# Reshaping a minibinder for a DUF1825 domain-containing protein

The target, a DUF1825 domain-containing protein: MSFFQSELVRGDIQEMIELQQFCFRSAMNFVLLNDERKLDYIDKLELLIEKQKLFHFRIKLSEDPEAKSVLESMKQGIVMLGATPDMTIEEMFDELLEKVVVMRQQLEAKG

The starting design, a 64-residue minibinder: SMRAIFFRAMEELLEELIALVEAMGEDDDDEEAKEERRELLRWLREVLEVAKKAEEEEEEEEEE

The two are predicted to dock like this:
């Protein structure tokens, strides 16, 4: 059974899509949200980033050629854009999480 | 395909992060923080372009 055909992987992707759609609808009006809703949105966005990072690890650990192809497409794109071979996909997600944490702290300081 | 759906989910995440960074930065008075935000936005937009190209390549292979 291929990586993308397994029910576990399909379930993970579906969960990410559903969370993304929920976050997107809230994000369209972010400026209008009160502080509690802004923090809730940021919490969910952080959760989404964590889920994508975990899914990347599952791709990285897979022996399936289709999963390896996805991994290579992501790596190739980062190298082409960054001009630096030092950044890994894992480092990209860690940077995104750091930025979300900083934004959350800014909102909490304001409130 | 599930591969294309995965890349699309990543595009949407990156678009949301860009919008959030822009919305948060509108209140910032610090010039150093503004510059750091500009660099972050540039980086996020570049990663978004990578995801879009990868999705585009997957769709082209399916059409052929």
């Amino acid at each position: 059974m291929s990586f993308f055909q397994s029910e576990l992987v399909r379930g993970d992707i579906q969960e990410m899509i559903e969370l993304q759609q929920f976050c997107f609808r809230s994000a369209m009006n972010f400026v209008l949200l009160n502080d509690e809703r802004k923090l809730d949105y940021i919490d969910k966005l952080e959760l989404l980033i964590e889920k994508q990072k975990l899914f990347h690890f599952r791709i990285k650990l897979s022996e399936d050629p289709e999963a390896k192809s996805v991994l290579e497409s992501m790596k190739q794109g980062i190298v082409m854009l960054g001009a630096t071979p030092d950044m890994t996909i894992e480092e990209m997600f860690d940077e995104l999480l750091e930025k979300v944490v900083v934004m959350r702290q800014q909102l909490e300081a304001k409130g | 395909s599930m591969r294309a759906i995965f890349f699309r989910a990543m595009e949407e995440l990156l678009e949301e992060l860009i919008a959030l960074v822009e919305a948060m930065g509108e209140d910032d008075d610090d010039e150093e923080a503004k510059e750091e935000r500009r660099e972050l936005l540039r980086w996020l937009r570049e990663v978004l372009e990578v995801a879009k190209k990868a999705e585009e390549e997957e769709e082209e292979e399916e059409e052929e």

The site lies mostly on the target's helices. It includes hydrophobic residues such as F4, L45, I49, M74, I78, M92 and L96, polar ones such as Q20, Q52 and E95, and a loop carrying D86 and M87. The starting design, built around two helices, could not be placed on the target with confidence.

None of these binders was made or tested, so every structure and binding effect here is a prediction. Each step added mutations to the best design so far, the current lead, and was compared with it.

## Step 1: M to I at position 2, E to K at position 16, L to I at position 44

This variant was predicted to bind more weakly than the start and was dropped. It reversed a charge and introduced two β-branched side chains, which suit helices less well than those they replaced. Neither design had a reliable pose, however, so the comparison is uncertain and contacts cannot explain it.

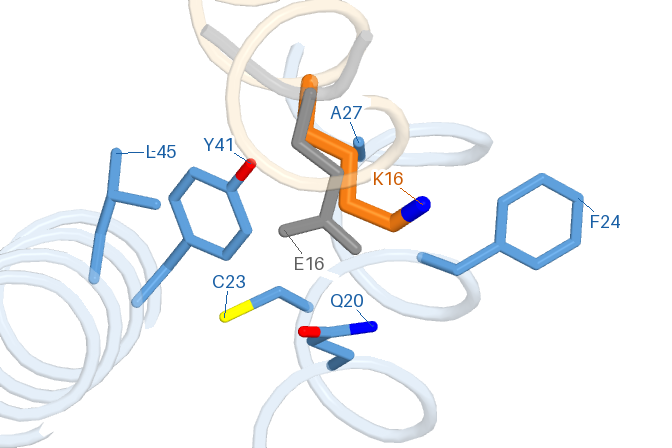
E to K at binder position 16 near target Q20, C23, F24 and L45, with the old side chain gray, the new one orange and target residues blue. Dashes in these pictures mark polar contacts in a single prediction; only those that persist from model to model count as bonds in the text.

## Step 2: M to E at position 24, W to Y at position 43

The prediction was for weaker binding, and the start remained the current lead. A greasy side chain became charged and a large ring system shrank, but with both designs poorly placed, neither mutation can be blamed.

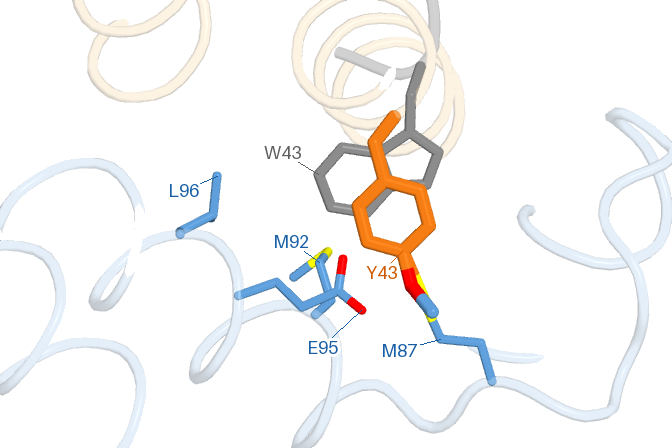
W to Y at binder position 43, with target M87, M92, E95 and L96.

## Step 3: R to A at position 3, E to N at position 12, E to M at position 16

Predicted to bind more tightly, this design became the current lead, and it had a credible pose. In the first helix, binder A3 sat against target F4 and V70, and binder N12 met target Q20. Binder M16 lay across target C23, F24, A27 and L45.

All three mutations removed a charge, and two of the positions faced largely nonpolar surface, where burying a charge is costly. That may explain the gain, though their shares cannot be separated.

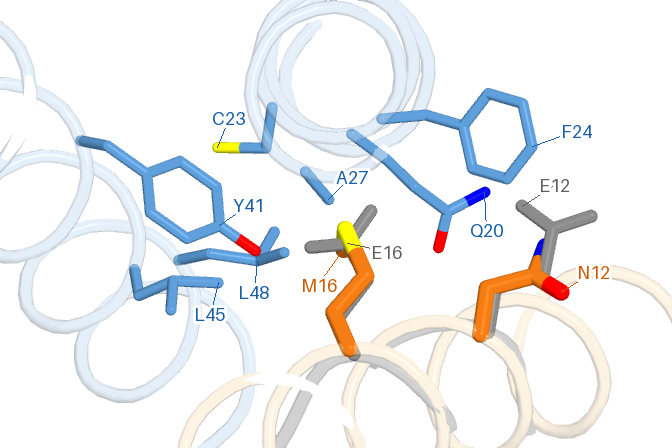
E to M at binder position 16 and E to N at position 12, with target Q20, C23, F24, A27 and L45.

## Step 4: W to Q at position 43

With this single mutation, the binder was predicted to bind far more weakly, and it was discarded. Binder W43, in the second helix, had rested on target E95 and L96. With glutamine there, the whole pose became uncertain, suggesting that a smaller, polar side chain could not replace the broad ring surface.

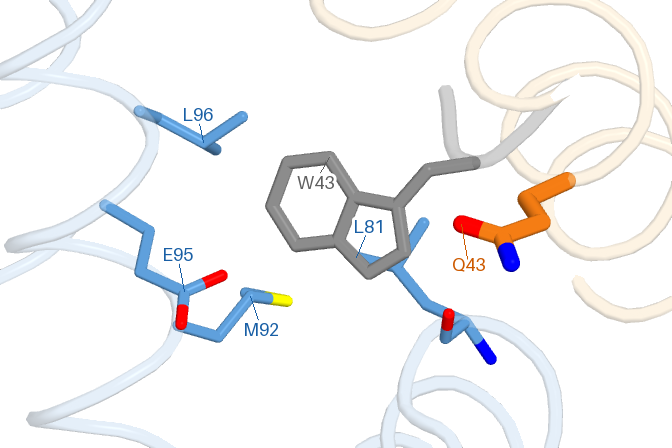
W to Q at binder position 43, with target L81, M92, E95 and L96.

## Step 5: R to Y at position 8

Predicted binding was essentially unchanged, so the arginine stayed. Binder R8 had only grazed target Q20, and tyrosine found no lasting partner. Nearby, binder F7 picked up target S73 while binder F6 lost target Q52. Position 8 seemed too peripheral to matter much.

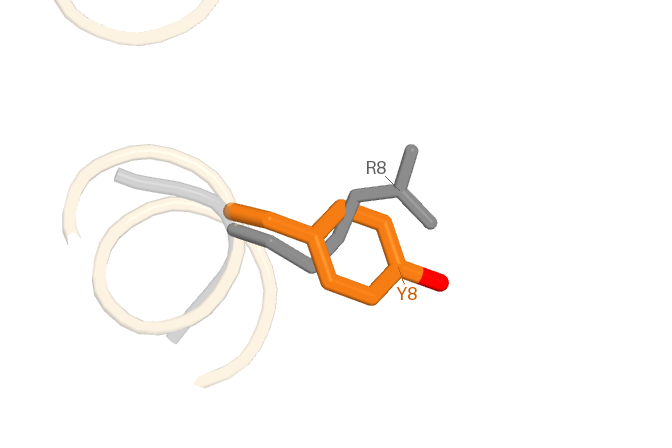
R to Y at binder position 8, with no target residue near enough to be drawn.

## Step 6: F to Y at position 6

The tyrosine variant was predicted to bind more tightly and took over as the current lead. The binder's ring kept target M16 and F55 but exchanged Q52 and M74 for I59 and V70. Binder M10 now reached target M74, binder L17 reached target I49, and binder A9 made a backbone hydrogen bond to target Q20.

The added hydroxyl showed no hydrogen bond of its own, so the benefit may have come from a subtle reseating of the helix.

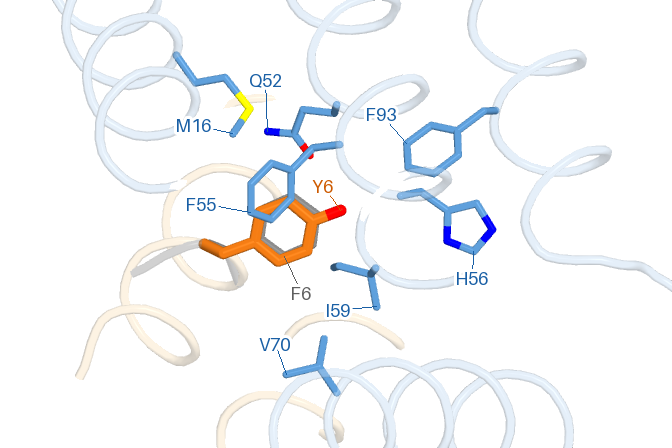
F to Y at binder position 6, with target M16, Q52, F55, I59 and V70.

## Step 7: A to G at position 9, L to F at position 13, A to E at position 33

The model predicted much weaker binding, and the set was rejected. Binder A9 had hydrogen-bonded to target Q20, binder L13 had leaned on target L48 and I49, and binder A33 had no consistent contact. Afterward, no reliable pose remained. Glycine tends to loosen helices, which makes it a suspect, but the three mutations were not tested separately.

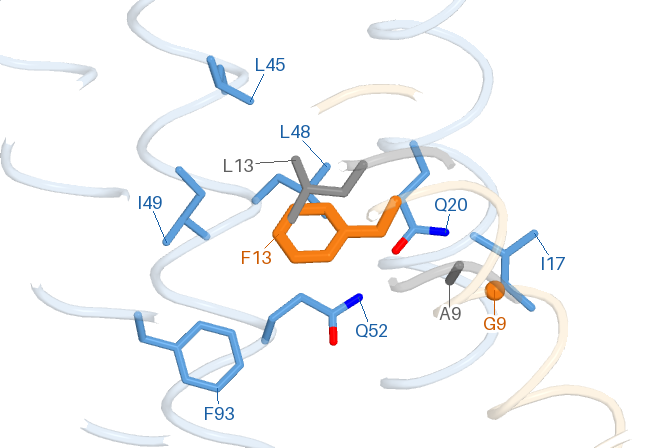
L to F at binder position 13 and A to G at position 9, with target Q20, L48, I49 and Q52.

## Step 8: F to M at position 7

This mutation made no appreciable difference to predicted binding and was not kept. Binder F7 had pressed against target V70 and M74, which methionine only brushed. Binder A9 also lost its hydrogen bond to target Q20, and binder M10 lost target M74. The contacts do not explain why these losses cost so little.

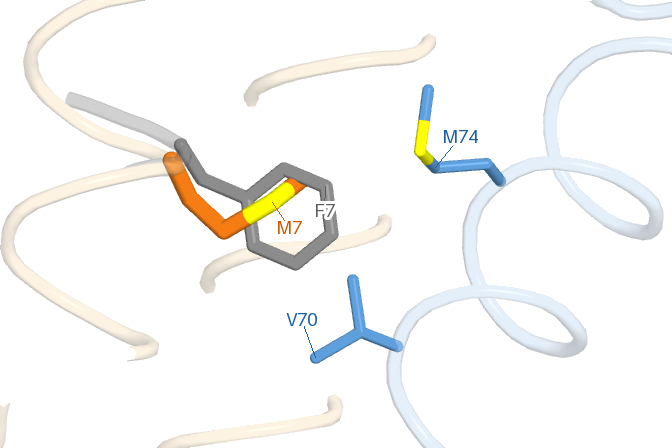
F to M at binder position 7, with target V70 and M74.

## Step 9: W to F at position 43, L to M at position 44

Tighter predicted binding made this pair part of the current lead. Binder F43 kept the tryptophan's contacts with target M92, E95 and L96 and added M87. Binder M44 settled against target L96, which leucine had scarcely reached. Elsewhere, binder Y6 gained a hydrogen bond to target Q52, while binder A9 lost its bond to target Q20.

A compact ring beside a flexible methionine may have fitted this hydrophobic patch more closely.

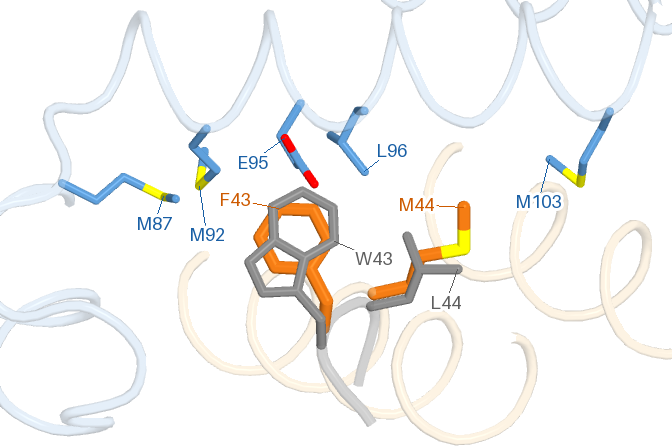
W to F at binder position 43 and L to M at position 44, with target M87, M92, E95 and L96.

## Step 10: L to I at position 20

The isoleucine variant was predicted to bind far more weakly, so leucine was retained. Both side chains touched target F30 and M103, but the mutation traded target I42 for Y41. Binder M16 moved from target A27 to F24, and binder Y6 lost target Q52.

Isoleucine is as large and greasy as leucine but branches closer to the backbone. Shape therefore seems important here, although the contacts hardly account for so large a drop.

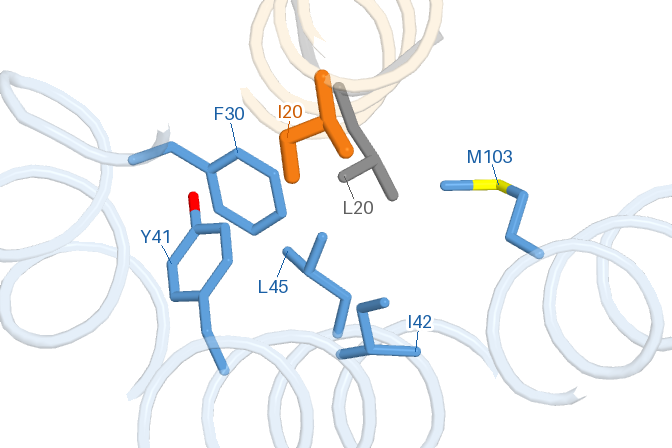
L to I at binder position 20, with target F30, Y41, I42 and M103.

## Step 11: L to F at position 13, E to R at position 39, V to F at position 47

Together these gave a design predicted to bind more tightly, and all three were carried forward. Binder F13 kept target L48 and I49 and extended to Q52, F93 and L96. Binder F47 spread over target M74, I78, I89 and M92, where valine had reached only M92. Binder E39 had lacked a regular partner, whereas R39 formed a salt bridge with target D86 and a hydrogen bond to its backbone. Binder Y6 lost its bond to target Q52.

Fuller hydrophobic packing and charge pairing could both have helped. Phenylalanine at position 13 was evidently tolerable here, pointing to its companions or the earlier background as the trouble in step 7.

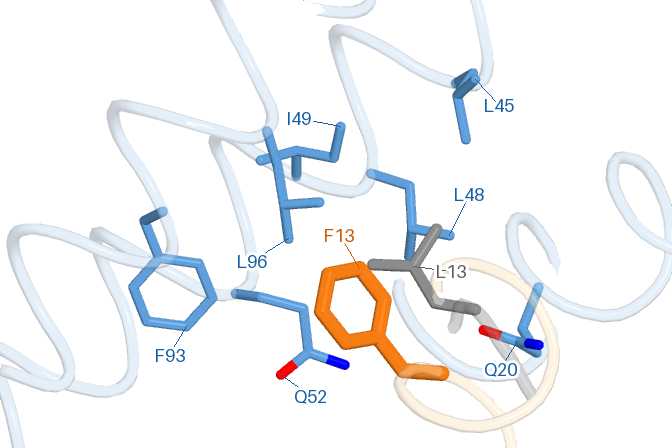
L to F at binder position 13, with target L48, I49, Q52, F93 and L96.

## Step 12: Y to M at position 6, L to I at position 17, R to F at position 39

Binding was predicted to be much weaker, and the current lead stood. Binder Y6 had covered target F55, I59 and V70, binder L17 had met target L45 and L96, and binder R39 had paired with target D86. The variant could no longer be placed confidently. Losing a ring, adding a β-branch and removing a salt bridge were all plausible causes.

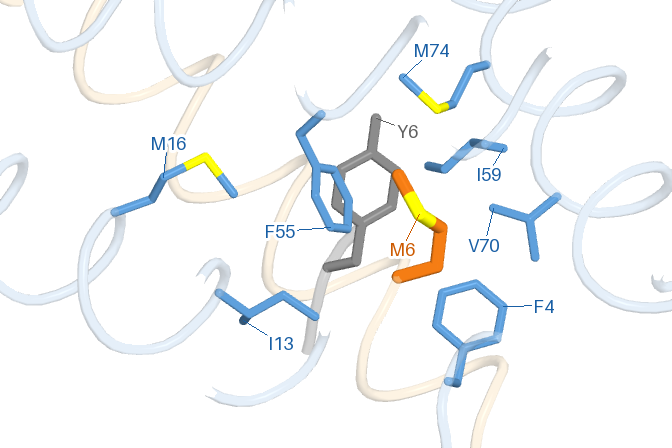
Y to M at binder position 6, with target F4, F55, I59 and V70.

## Step 13: I to V at position 5, A to T at position 9, F to L at position 43

This combination was set aside, as it was predicted to bind more weakly. Binder position 5 only skimmed target I13 and I17 either way. Binder T9 improved on alanine's light contacts, leaning on target I17 and making backbone hydrogen bonds to Q20 and Q52.

Binder F43, however, had been nestled among target I78, M87, T88, I89 and M92, while leucine reached just P85 and M87. Binder L40 also lost target M87. The thinner packing around position 43 may have outweighed the new bonds.

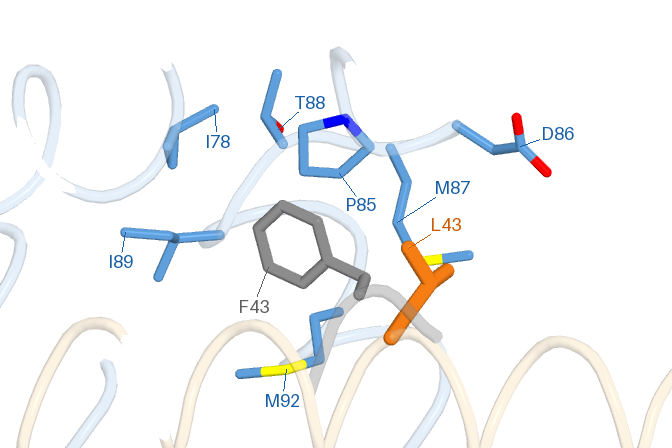
F to L at binder position 43, with target I78, P85, M87, I89 and M92.

## Step 14: M to Y at position 2, A to Y at position 3

The double tyrosine variant was predicted to bind far more weakly and went no further. Binder Y2 kept target F4 and R10, swapped I13 for Q5, and hydrogen-bonded to R10. Binder Y3 kept target F4, added V70 and E66, and hydrogen-bonded to E66.

The losses lay farther along the helix, where binder Y6 left target V70, binder F13 left target L96, and binder M16 left target F24. Extra bulk at the tip may have disturbed the helix's fit more than the hydrogen bonds could repay.

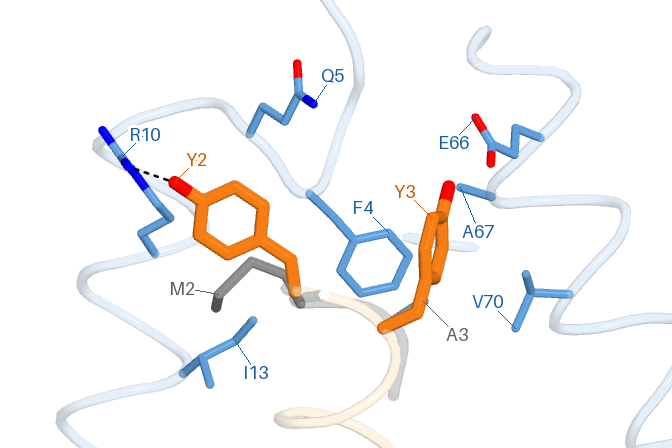
M to Y at binder position 2 and A to Y at position 3, with target F4, R10, I13 and E66.

## Step 15: A to L at position 54

Leucine yielded a design predicted to bind more tightly, which became the current lead. Binder A54 had made no dependable contact, but the longer side chain reached target S73 and M74. Binder V50 gave up target M74, and binder Y6 shifted from target V70 to F4. The gain probably came from extending the second helix's contact surface with a helix-friendly, nonpolar residue.

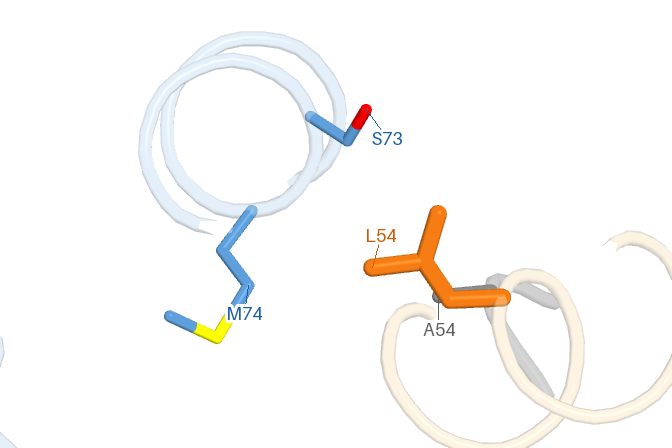
A to L at binder position 54, with target S73 and M74.

## Step 16: L to N at position 20, M to Q at position 44

A large loss of predicted binding ruled this pair out. Binder L20 had touched target M103, whereas asparagine lay against A27 and Y41. Binder M44 had covered target M92 and L96, but glutamine held no stable contact. The pose shifted, with binder Y6 losing target F4 and I59 and binder F13 losing target F93. Polar amides were probably poor partners for these greasy surfaces, though either could have dominated the loss.

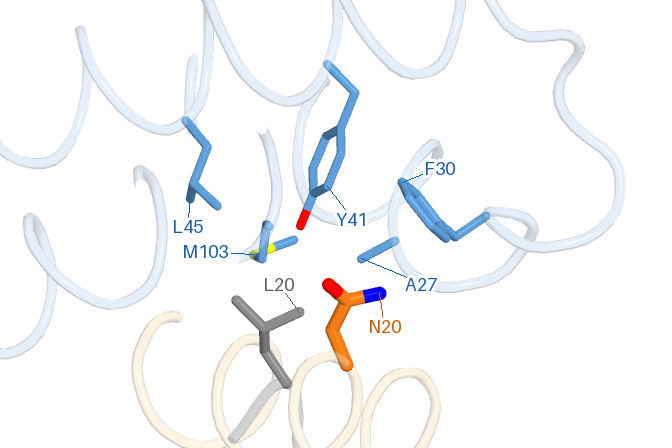
L to N at binder position 20, with target A27, Y41, L45 and M103.

## Step 17: L to M at position 17, E to R at position 36

The resulting binder was predicted to bind more tightly, and both mutations were kept. Binder M17 retained leucine's contacts with target L45 and L96 and added I49. Binder E36 had sat close to the like-charged target E95, while arginine touched it only lightly, without a salt bridge. Binder M16 also gained target Q20, and binder L20 gained target L45. Closer packing, relief of repulsion or both could explain the improvement.

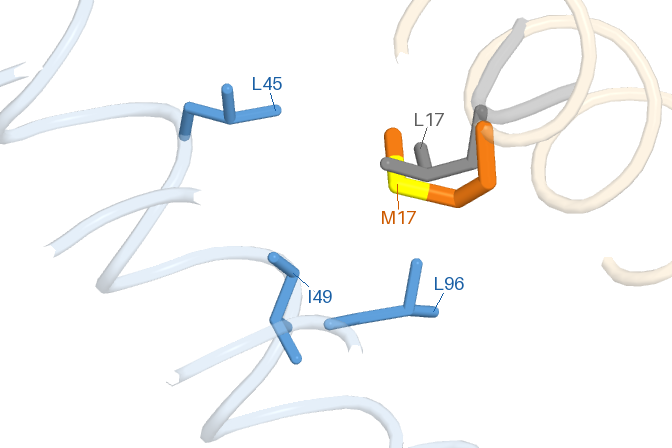
L to M at binder position 17, with target L45, I49 and L96.

## The final design

The best design came from step 17: SMAAIYFRAMENFLEMMIALVEAMGEDDDDEEAKERRRRLLRFMREFLEVAKKLEEEEEEEEEE

It carried the mutations from steps 3, 6, 9, 11, 15 and 17. It was predicted to bind far more tightly than the start, with a confidently modelled interface. In that model, the salt bridge to target D86 came from binder R42 rather than R39.

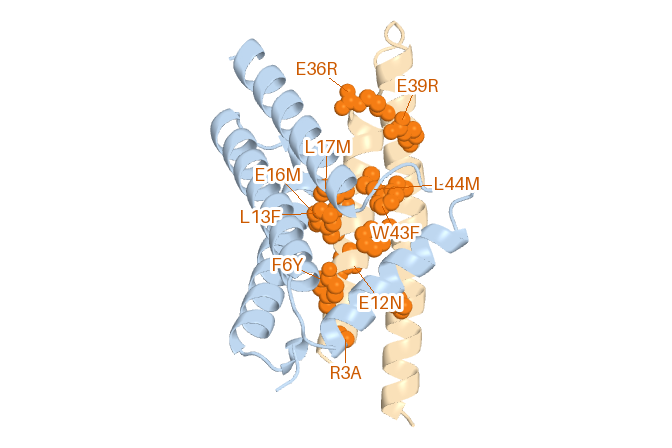
The final complex, with the target pale blue, the binder pale orange and side chains that differ from the start shown as orange spheres.

## What this target wants from a binder

The predictions favor a broad hydrophobic face spread over both helices. On the binder's first helix, that means Y6 against target F4, F55 and I59, and F13 against target L48, I49, F93 and L96. Flexible methionines suit binder position 16, by target C23 and F24, and position 17, by target L45, I49 and L96. Position 20, by target L45 and M103, favors leucine over even isoleucine.

On the second helix, the models favor phenylalanines at binder positions 43 and 47, against target I78, I89 and M92. Binder M44 covers target M92 and L96, and binder L54 extends the interface to target S73 and M74. Near the acidic target residues D86 and E95, arginine appears preferable to glutamate. Many of these choices arrived in groups, so single mutations support only Y6, L20, L54 and a ring at position 43 directly.

The predictions argue against polar amides at binder position 43, or at 20 and 44 together, and against paired bulky rings at positions 2 and 3. Glycine at position 9 is a less certain hazard, while the swaps at positions 7 and 8 mattered little. Extra hydrogen bonds did not improve predicted binding when they came with lost packing in the middle of the interface.